# Editing a minibinder against a helix-hairpin-helix protein

The target is a helix-hairpin-helix domain-containing protein from a Caldilineaceae bacterium.

Target sequence: MTAMSRTAKFAIGTLALLWVLTGCTFPPPAGGARETTPAAAAAQPVDVLDVPGFDLVNLNDMTSKQLRATIPDFGLRMVREFFEYQPYVSISQFRREIGKYVDAEQVAFYEQYVFVPVDFNESDQETVKQIPGIDDAEAAALLEARPYDSREAFLAKIAQYVTSEQLDRARHYLTD

Starting binder: QRRRRRRRIRRILRILEEILRMIERAIRMFKEMEEAAKERGDGDELDIIEMIIIVLLEMRGFIKQMIMRLRRQL

In silico complex, binder last:
């Protein structure tokens, strides 16, 4: 019956826009922290987009701007739906939720540009397979060797299956 | 010392959870406004409302991430 007053609705909308306009960005978890200057908060470094396998959008640590800049032909409707189901715990969850809106071919297309962060002890086999060089056999072996005491122990096991370049990329798939 | 740090973290978590509830209420309100604007056929209002909802969802994701990180420190 009684909606919020026009003033209250306007105030909430204005506050949301101020959040965006202030360019307040929060750094990713500080593993290997290089200081980023606050002045670059609204702009993404171009060099990140040129790194193979590193151009992927972290589905749990993303912005609307990053999604639209990274995924070809990506509209505001899909930005909205990607955020609706955050946080993601598995790539199977992403496929299921986004698959409500688009077909499997389109979901597979999106998967070329995004990833769900991998937890070295908890993520399922499909989520671990996002890591370059890790297919069914390697992922099964990684899961069989659980639990890992650390991220470094997990990466050491991955190193048995992948090139050093792939290992360097694998670090970026892991949770904090 | 460690008990003081954990009490501080729990206090911050309560504040963040309250902010999250406020964001979720705002999202529901703007989704209701979106439905009303659809019935009126007001395309300009719909465009503005959709941008606001996207911003609020992005804010929600950020707050959820902060909460998760802090809970791991308990």
């Amino acid at each position: 019956m009684t909606a919020m007053s026009r003033t209250a609705k306007f105030a909430i909308g204005t506050l949301a826009l101020l959040w965006v306009l202030t360019g307040c960005t929060f750094p990713p978890p500080a593993g290997g922290a290089r200081e980023t200057t606050p002045a670059a908060a609204a702009a993404q470094p171009v060099d990140v987009l040129d790194v193979p396998g590193f151009d992927l959008v972290n589905l749990n640590d993303m912005t609307s701007k990053q999604l639209r800049a990274t995924i070809p032909d990506f509209g505001l409707r899909m930005v909205r739906e990607f955020f609706e189901y955050q946080p993601y715990v598995s790539i199977s969850q992403f496929r299921r939720e986004i698959g409500k809106y688009v077909d499997a071919e389109q979901v597979a297309f999106y998967e070329q540009y995004v990833f769900v962060p991998v937890d070295f002890n908890e993520s399922d086999q499909e989520t671990v397979k996002q890591i370059p060089g890790i297919d069914d056999a390697e992922a099964a072996a990684l899961l069989e060797a659980r639990p890992y005491d650390s991220r470094e122990a997990f990466l050491a096991k991955i190193a048995q299956y992948v090139t050093s370049e792939q290992l360097d990329r694998a670090r970026h798939y892991l949770t904090d | 010392q460690r008990r003081r740090r954990r009490r501080r973290i729990r206090r911050i978590l309560r504040i963040l959870e309250e902010i999250l509830r406020m964001i979720e209420r705002a999202i529901r309100m703007f989704k209701e406004m979106e439905e009303a604007a659809k019935e009126r056929g007001d395309g300009d209002e719909l465009d503005i409302i959709e941008m606001i909802i996207i911003v609020l969802l992005e804010m929600r994701g950020f707050i959820k991430q902060m909460i998760m990180r802090l809970r791991r420190q308990l």

All structures and binding changes here are computed predictions, not measurements.

1. Q: How does M51I alter the interaction with the target? A: It is predicted to enhance it. The binder's Met51 rests against target Leu76, whereas isoleucine finds no lasting partner, and binder Val55 loses target Val20. These contacts don't explain the gain. The mutant becomes the reference, the best design so far and the base for further edits.

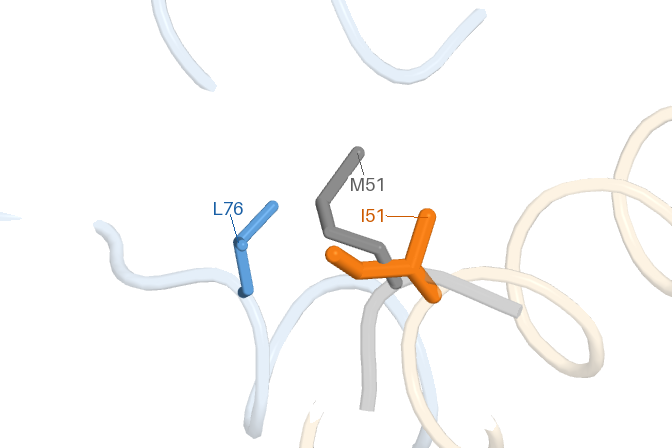
M51I beside target Leu76, with the old side chain gray, the new one orange and the target blue. Throughout, dashed lines are the polar contacts of just the one model drawn; the description keeps to bonds found in a majority of the models.

2. Q: With M29N/I54M/L57F/R72Y, does the binder become less sticky? A: Yes, far less in the prediction, so the reference stays. In the reference, Ile54 sits against target Leu76 and Arg80, Leu57 meets Phe83 and Glu84, and Arg72 hydrogen-bonds to the Asp176 backbone, while Met29 has no stable contact. The mutant cannot be placed reliably, and no single edit can be blamed.

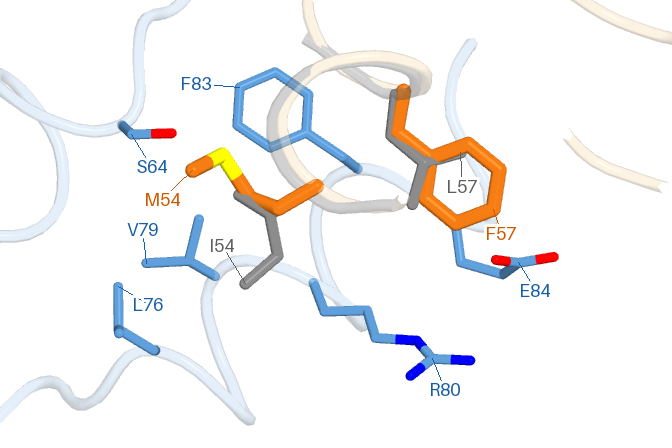
I54M and L57F laid onto the reference pose, near target Leu76, Arg80, Phe83 and Glu84.

3. Q: Is A26I/F30W/D47Y/Q65L any cause for concern? A: No, it is expected to improve binding, and all four edits carry forward. Previously idle binder positions join in, with Ile26 reaching target Leu17 and Tyr47 reaching Leu76. Where Gln65 only grazes target Asn60 and Asp61, Leu65 settles against Asn60, Gln86 and Pro87. Position 30 stays unengaged. Added hydrophobic packing plausibly helps, but the pose also shifts, and the credit belongs to the set.

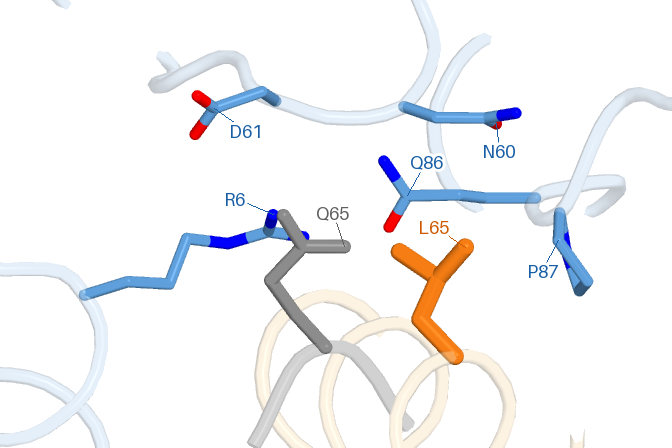
Q65L among target Asn60, Asp61, Gln86 and Pro87.

4. Q: Is binding gained or reduced with K31N/I54E/M59T/K64M? A: Predicted binding is greatly reduced, and the edits are dropped. They replace Lys31, which forms a salt bridge with target Glu84, along with residues that touch target Leu76, Val79 and Arg80 (Ile54), Leu17 (Met59) and Pro87 (Lys64). A charge in the greasy surroundings of position 54 may be costly, but there is no trustworthy pose to check.

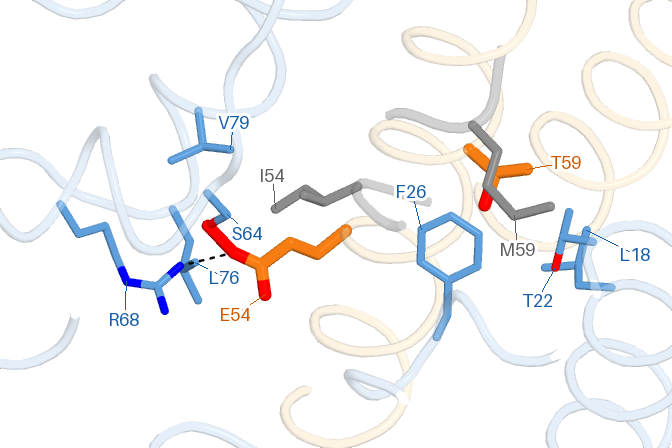
I54E and M59T, with target residues including Leu18, Leu76 and Val79.

5. Q: What does I23V/I26T/E58K/M59I do to the interaction? A: The modelled interaction is about the same, so the reference holds. Lys58 keeps the glutamate's contact with target Phe83 but not its hydrogen bonds to Ser64. Thr26 retains target Leu17 and adds Thr14, position 59 trades Leu17 for Leu18, and position 23 still skims Leu17. Binder Leu65 loses target Gln86. These changes may be minor or may offset one another.

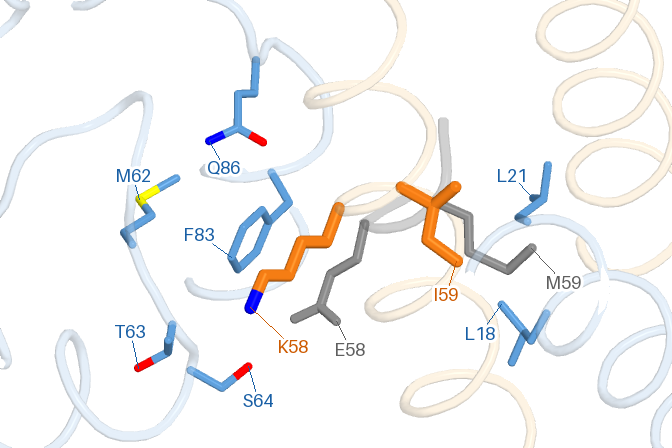
E58K and M59I near target Leu18, Ser64 and Phe83.

6. Q: Does E45M make the binder less sticky? A: No, it is predicted to be about equally sticky. Neither glutamate nor methionine at this spot on the binder's second helix holds on to the target, which probably explains the indifference. The edit is not kept.

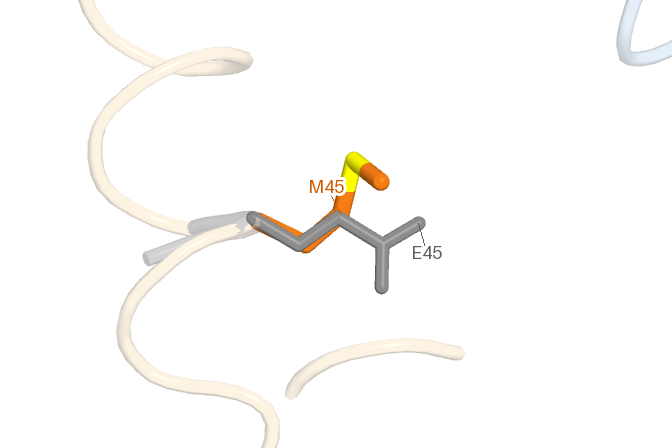
E45M, with the old binder laid onto the new pose and no target residue close enough to draw.

7. Q: Should we worry about R60M? A: Yes, binding is predicted to worsen, so the arginine stays. Binder Arg60 grips target Glu84 through both a salt bridge and a hydrogen bond to its backbone. Uncharged methionine supplies neither, the likely reason for the decline. Other contacts rearrange too, with binder Ile54 losing target Val79 and Leu65 exchanging target Asn60 and Gln86 for Asp61.

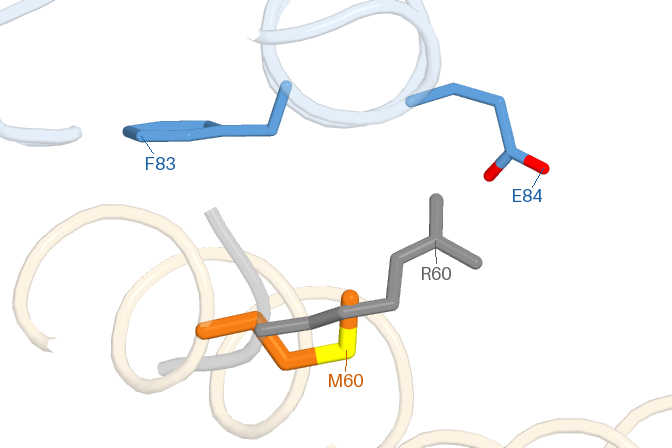
R60M beside target Phe83 and Glu84.

8. Q: Does binding rise or fall with I54M alone? A: Computed binding falls sharply, and the edit is discarded. Methionine still reaches target Leu76 and Val79 but gives up Arg80. The pose shifts, separating binder Tyr47 from target Leu76 and breaking the salt bridge from binder Arg60 to Glu84. Both side chains are hydrophobic, so isoleucine's compact, branched shape seems to matter.

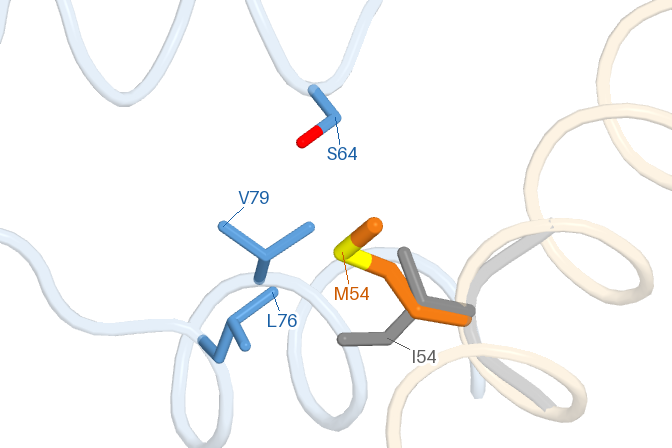
I54M near target Ser64, Leu76 and Val79, with the old binder laid onto the new pose.

9. Q: How does E34D affect the interaction? A: It leaves the predicted interaction essentially unaltered. From the binder's first helix, the shorter aspartate keeps the salt bridge to target Arg80, although the pose shifts. Charge appears to count for more than reach here. The reference keeps Glu34.

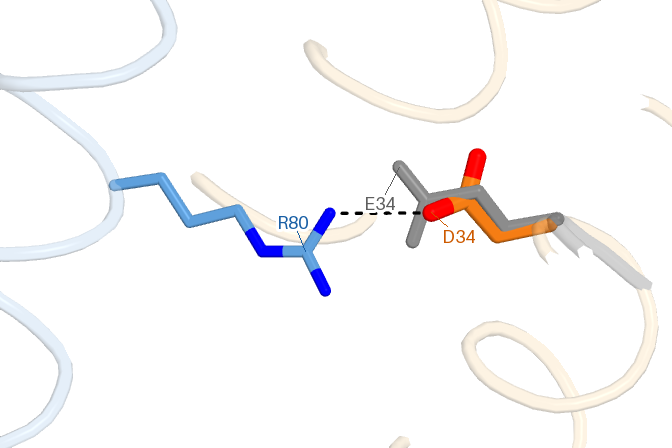
E34D and target Arg80, with the old binder laid onto the new pose.

10. Q: Is the binder less sticky with F62Y? A: No, its modelled stickiness hardly changes. Either ring at binder position 62 only brushes target Gln86, so the added hydroxyl seems to have little to work with. Phe62 remains.

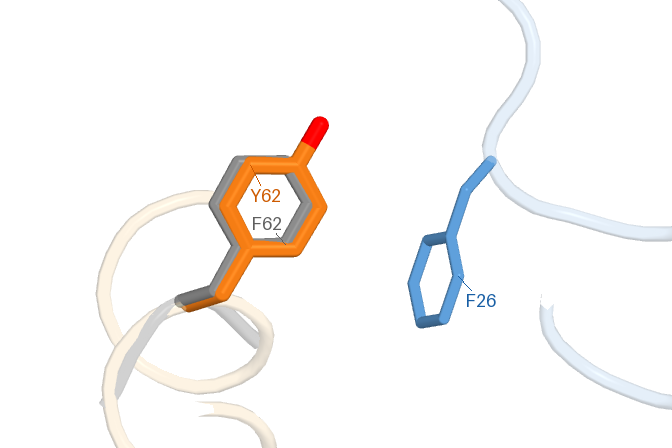
F62Y and target Phe26, with the old binder laid onto the new pose.

11. Q: Is E50Q/I54D/M59A/G61S any cause for concern? A: Yes, binding is predicted to be far worse, and the reference stands. Gln50 loses the glutamate's salt bridge to target Arg80 and its contact with Leu76. Asp54 swaps packing against target Leu76, Val79 and Arg80 for a hydrogen bond to Ser64, and Ala59 lets go of Leu17. In the shifted pose, binder Ser61 meets target Phe83 and hydrogen-bonds to Gln86, but the new contacts apparently cannot repay the losses.

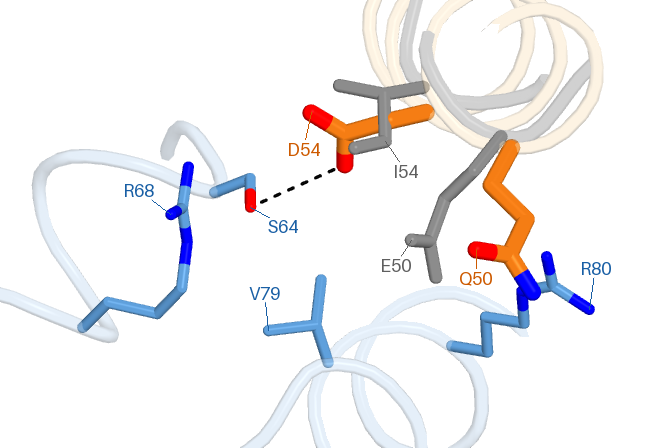
I54D and E50Q near target Ser64, Val79 and Arg80, with the old binder laid onto the new pose.

12. Q: Is binding gained or reduced with Y47I? A: Neither; the prediction is about unchanged. Isoleucine lacks the tyrosine's contact with target Leu76, and binder Leu57 slips off target Phe83. The tyrosine's contact therefore looks dispensable, though the reference retains it.

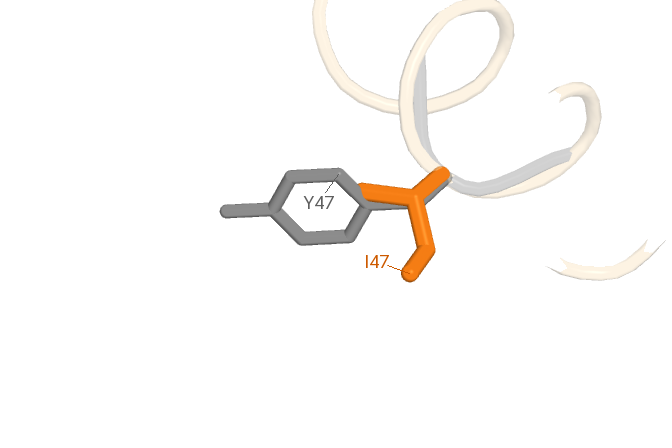
Y47I, with the old binder laid onto the new pose and no target residue within drawing range.

13. Q: How does I26E/Y47W/L57I/L65Y alter the interaction? A: The computed interaction is greatly diminished, and nothing carries forward. Glu26 loses target Leu17, Trp47 loses Leu76, Ile57 trades Glu84 for Arg80, and Tyr65 loses Gln86. As the pose shifts, binder Lys31 leaves target Glu84 and ends up near the positively charged Arg80. Lost packing and charge repulsion may both contribute.

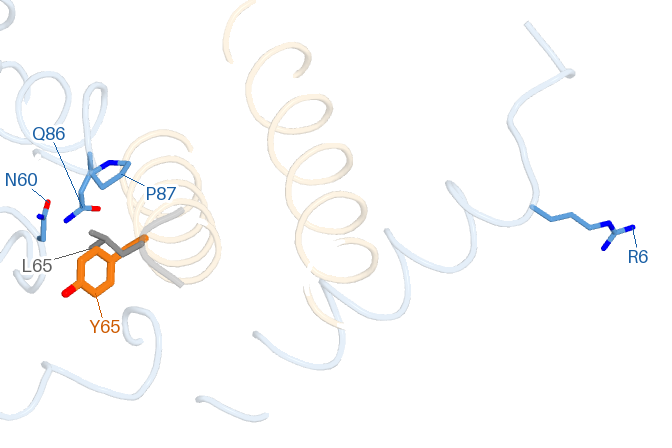
L65Y among target Asn60, Gln86 and Pro87.

14. Q: With E34K/Y47R/L57Y/M68L, does the binder become less sticky? A: Yes, it is predicted to be much less sticky, so the reference is retained. Lys34 reverses a charge that pairs with target Arg80. The other edits change residues lying against target Leu76 (Tyr47), Phe83 and Glu84 (Leu57), and Pro87 (Met68). Repulsion and crowding are plausible, but no dependable pose emerges to show either.

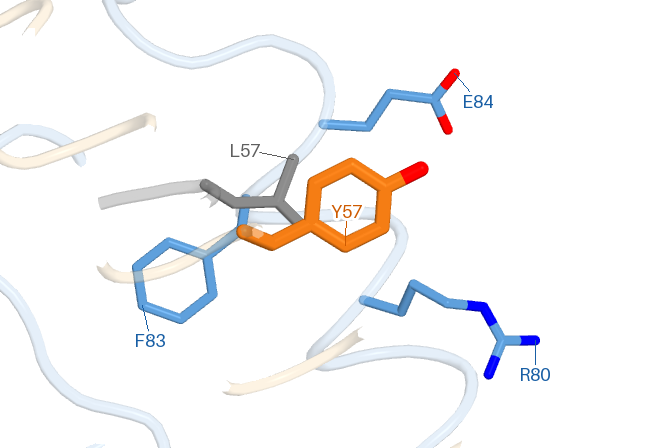
L57Y beside target Arg80, Phe83 and Glu84.

15. Q: Should we worry about E58L? A: Yes, predicted binding drops steeply, and Glu58 stays. Leucine still touches target Phe83 but cannot hydrogen-bond to Ser64, and binder Glu50 loses its salt bridge to target Arg80. Yet the lysine in mutant 5 also lacks the Ser64 bonds, with no net penalty. Perhaps this position needs a polar tip more than those particular bonds, or that mutant's other edits compensate.

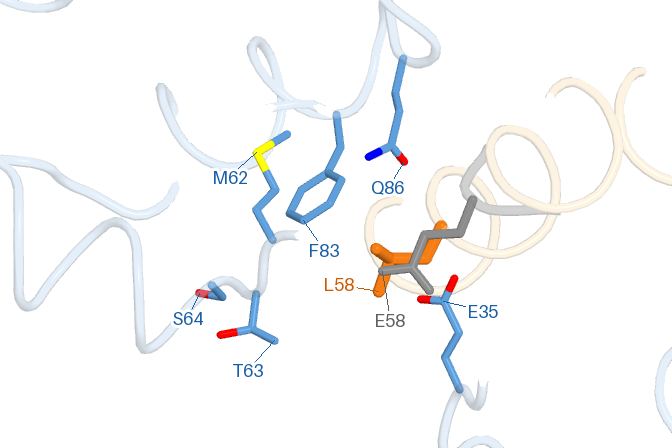
E58L near target Thr63, Ser64 and Phe83.

16. Q: Does binding rise or fall with I54F? A: It is predicted to fall a long way, and the edit is set aside. A rigid aromatic ring may be too large for the space Ile54 fills among target Leu76, Val79 and Arg80, though the mutant's placement is too uncertain to confirm this.

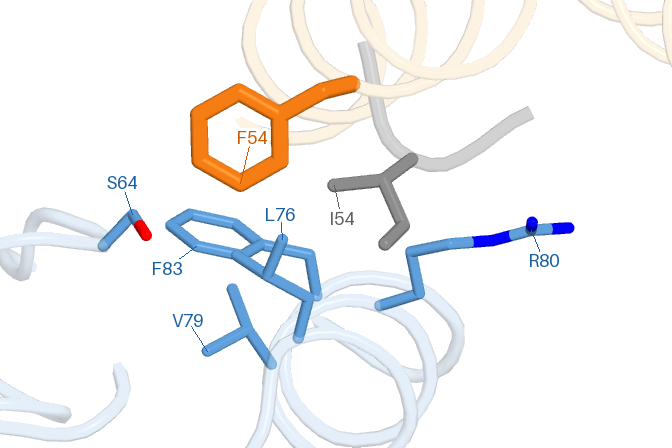
I54F with target Leu76, Val79, Arg80 and Phe83.

The best design overall is mutant 3, which carries A26I/F30W/D47Y/M51I/Q65L and is predicted to bind far better than the start, with a confidently modelled interface.

Final binder: QRRRRRRRIRRILRILEEILRMIERIIRMWKEMEEAAKERGDGDELYIIEIIIIVLLEMRGFIKLMIMRLRRQL

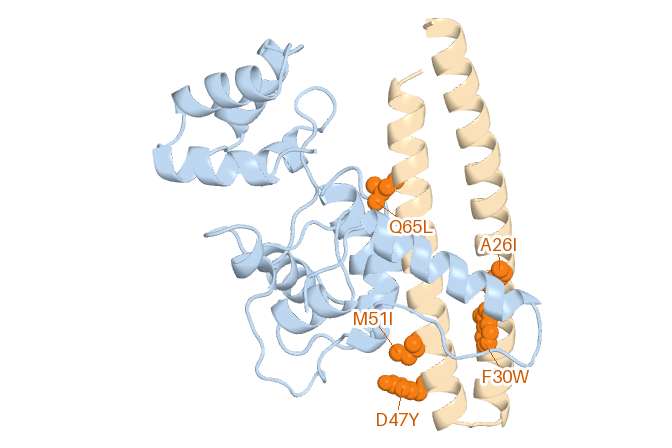
The final complex, with the target pale blue, the binder pale orange and side chains that differ from the start as orange spheres.

What does this target want? The predictions favor a hydrophobic center on the binder's second helix, with isoleucine at position 54 against target Leu76, Val79 and Arg80. Binder Ile51, Ile53 and Leu57 extend that surface over target Leu76, Arg80 and Phe83. Farther out, binder Leu65 and Met68 cover target Pro87, and Ile26 and Met59 meet target Leu17, although their individual worth is untested.

Around this center, the predictions favor matched polar groups: acidic binder residues at 34 and 50 for target Arg80, basic Lys31 and Arg60 for target Glu84, and Glu58 beside target Ser64. Binder positions 45, 47 and 62 tolerate the single edits tried. The changes to avoid are methionine or phenylalanine at 54, leucine at 58 and methionine at 60. Acids at 54 and replacements for Leu57 also look unfavorable, but that evidence comes only from combined edits.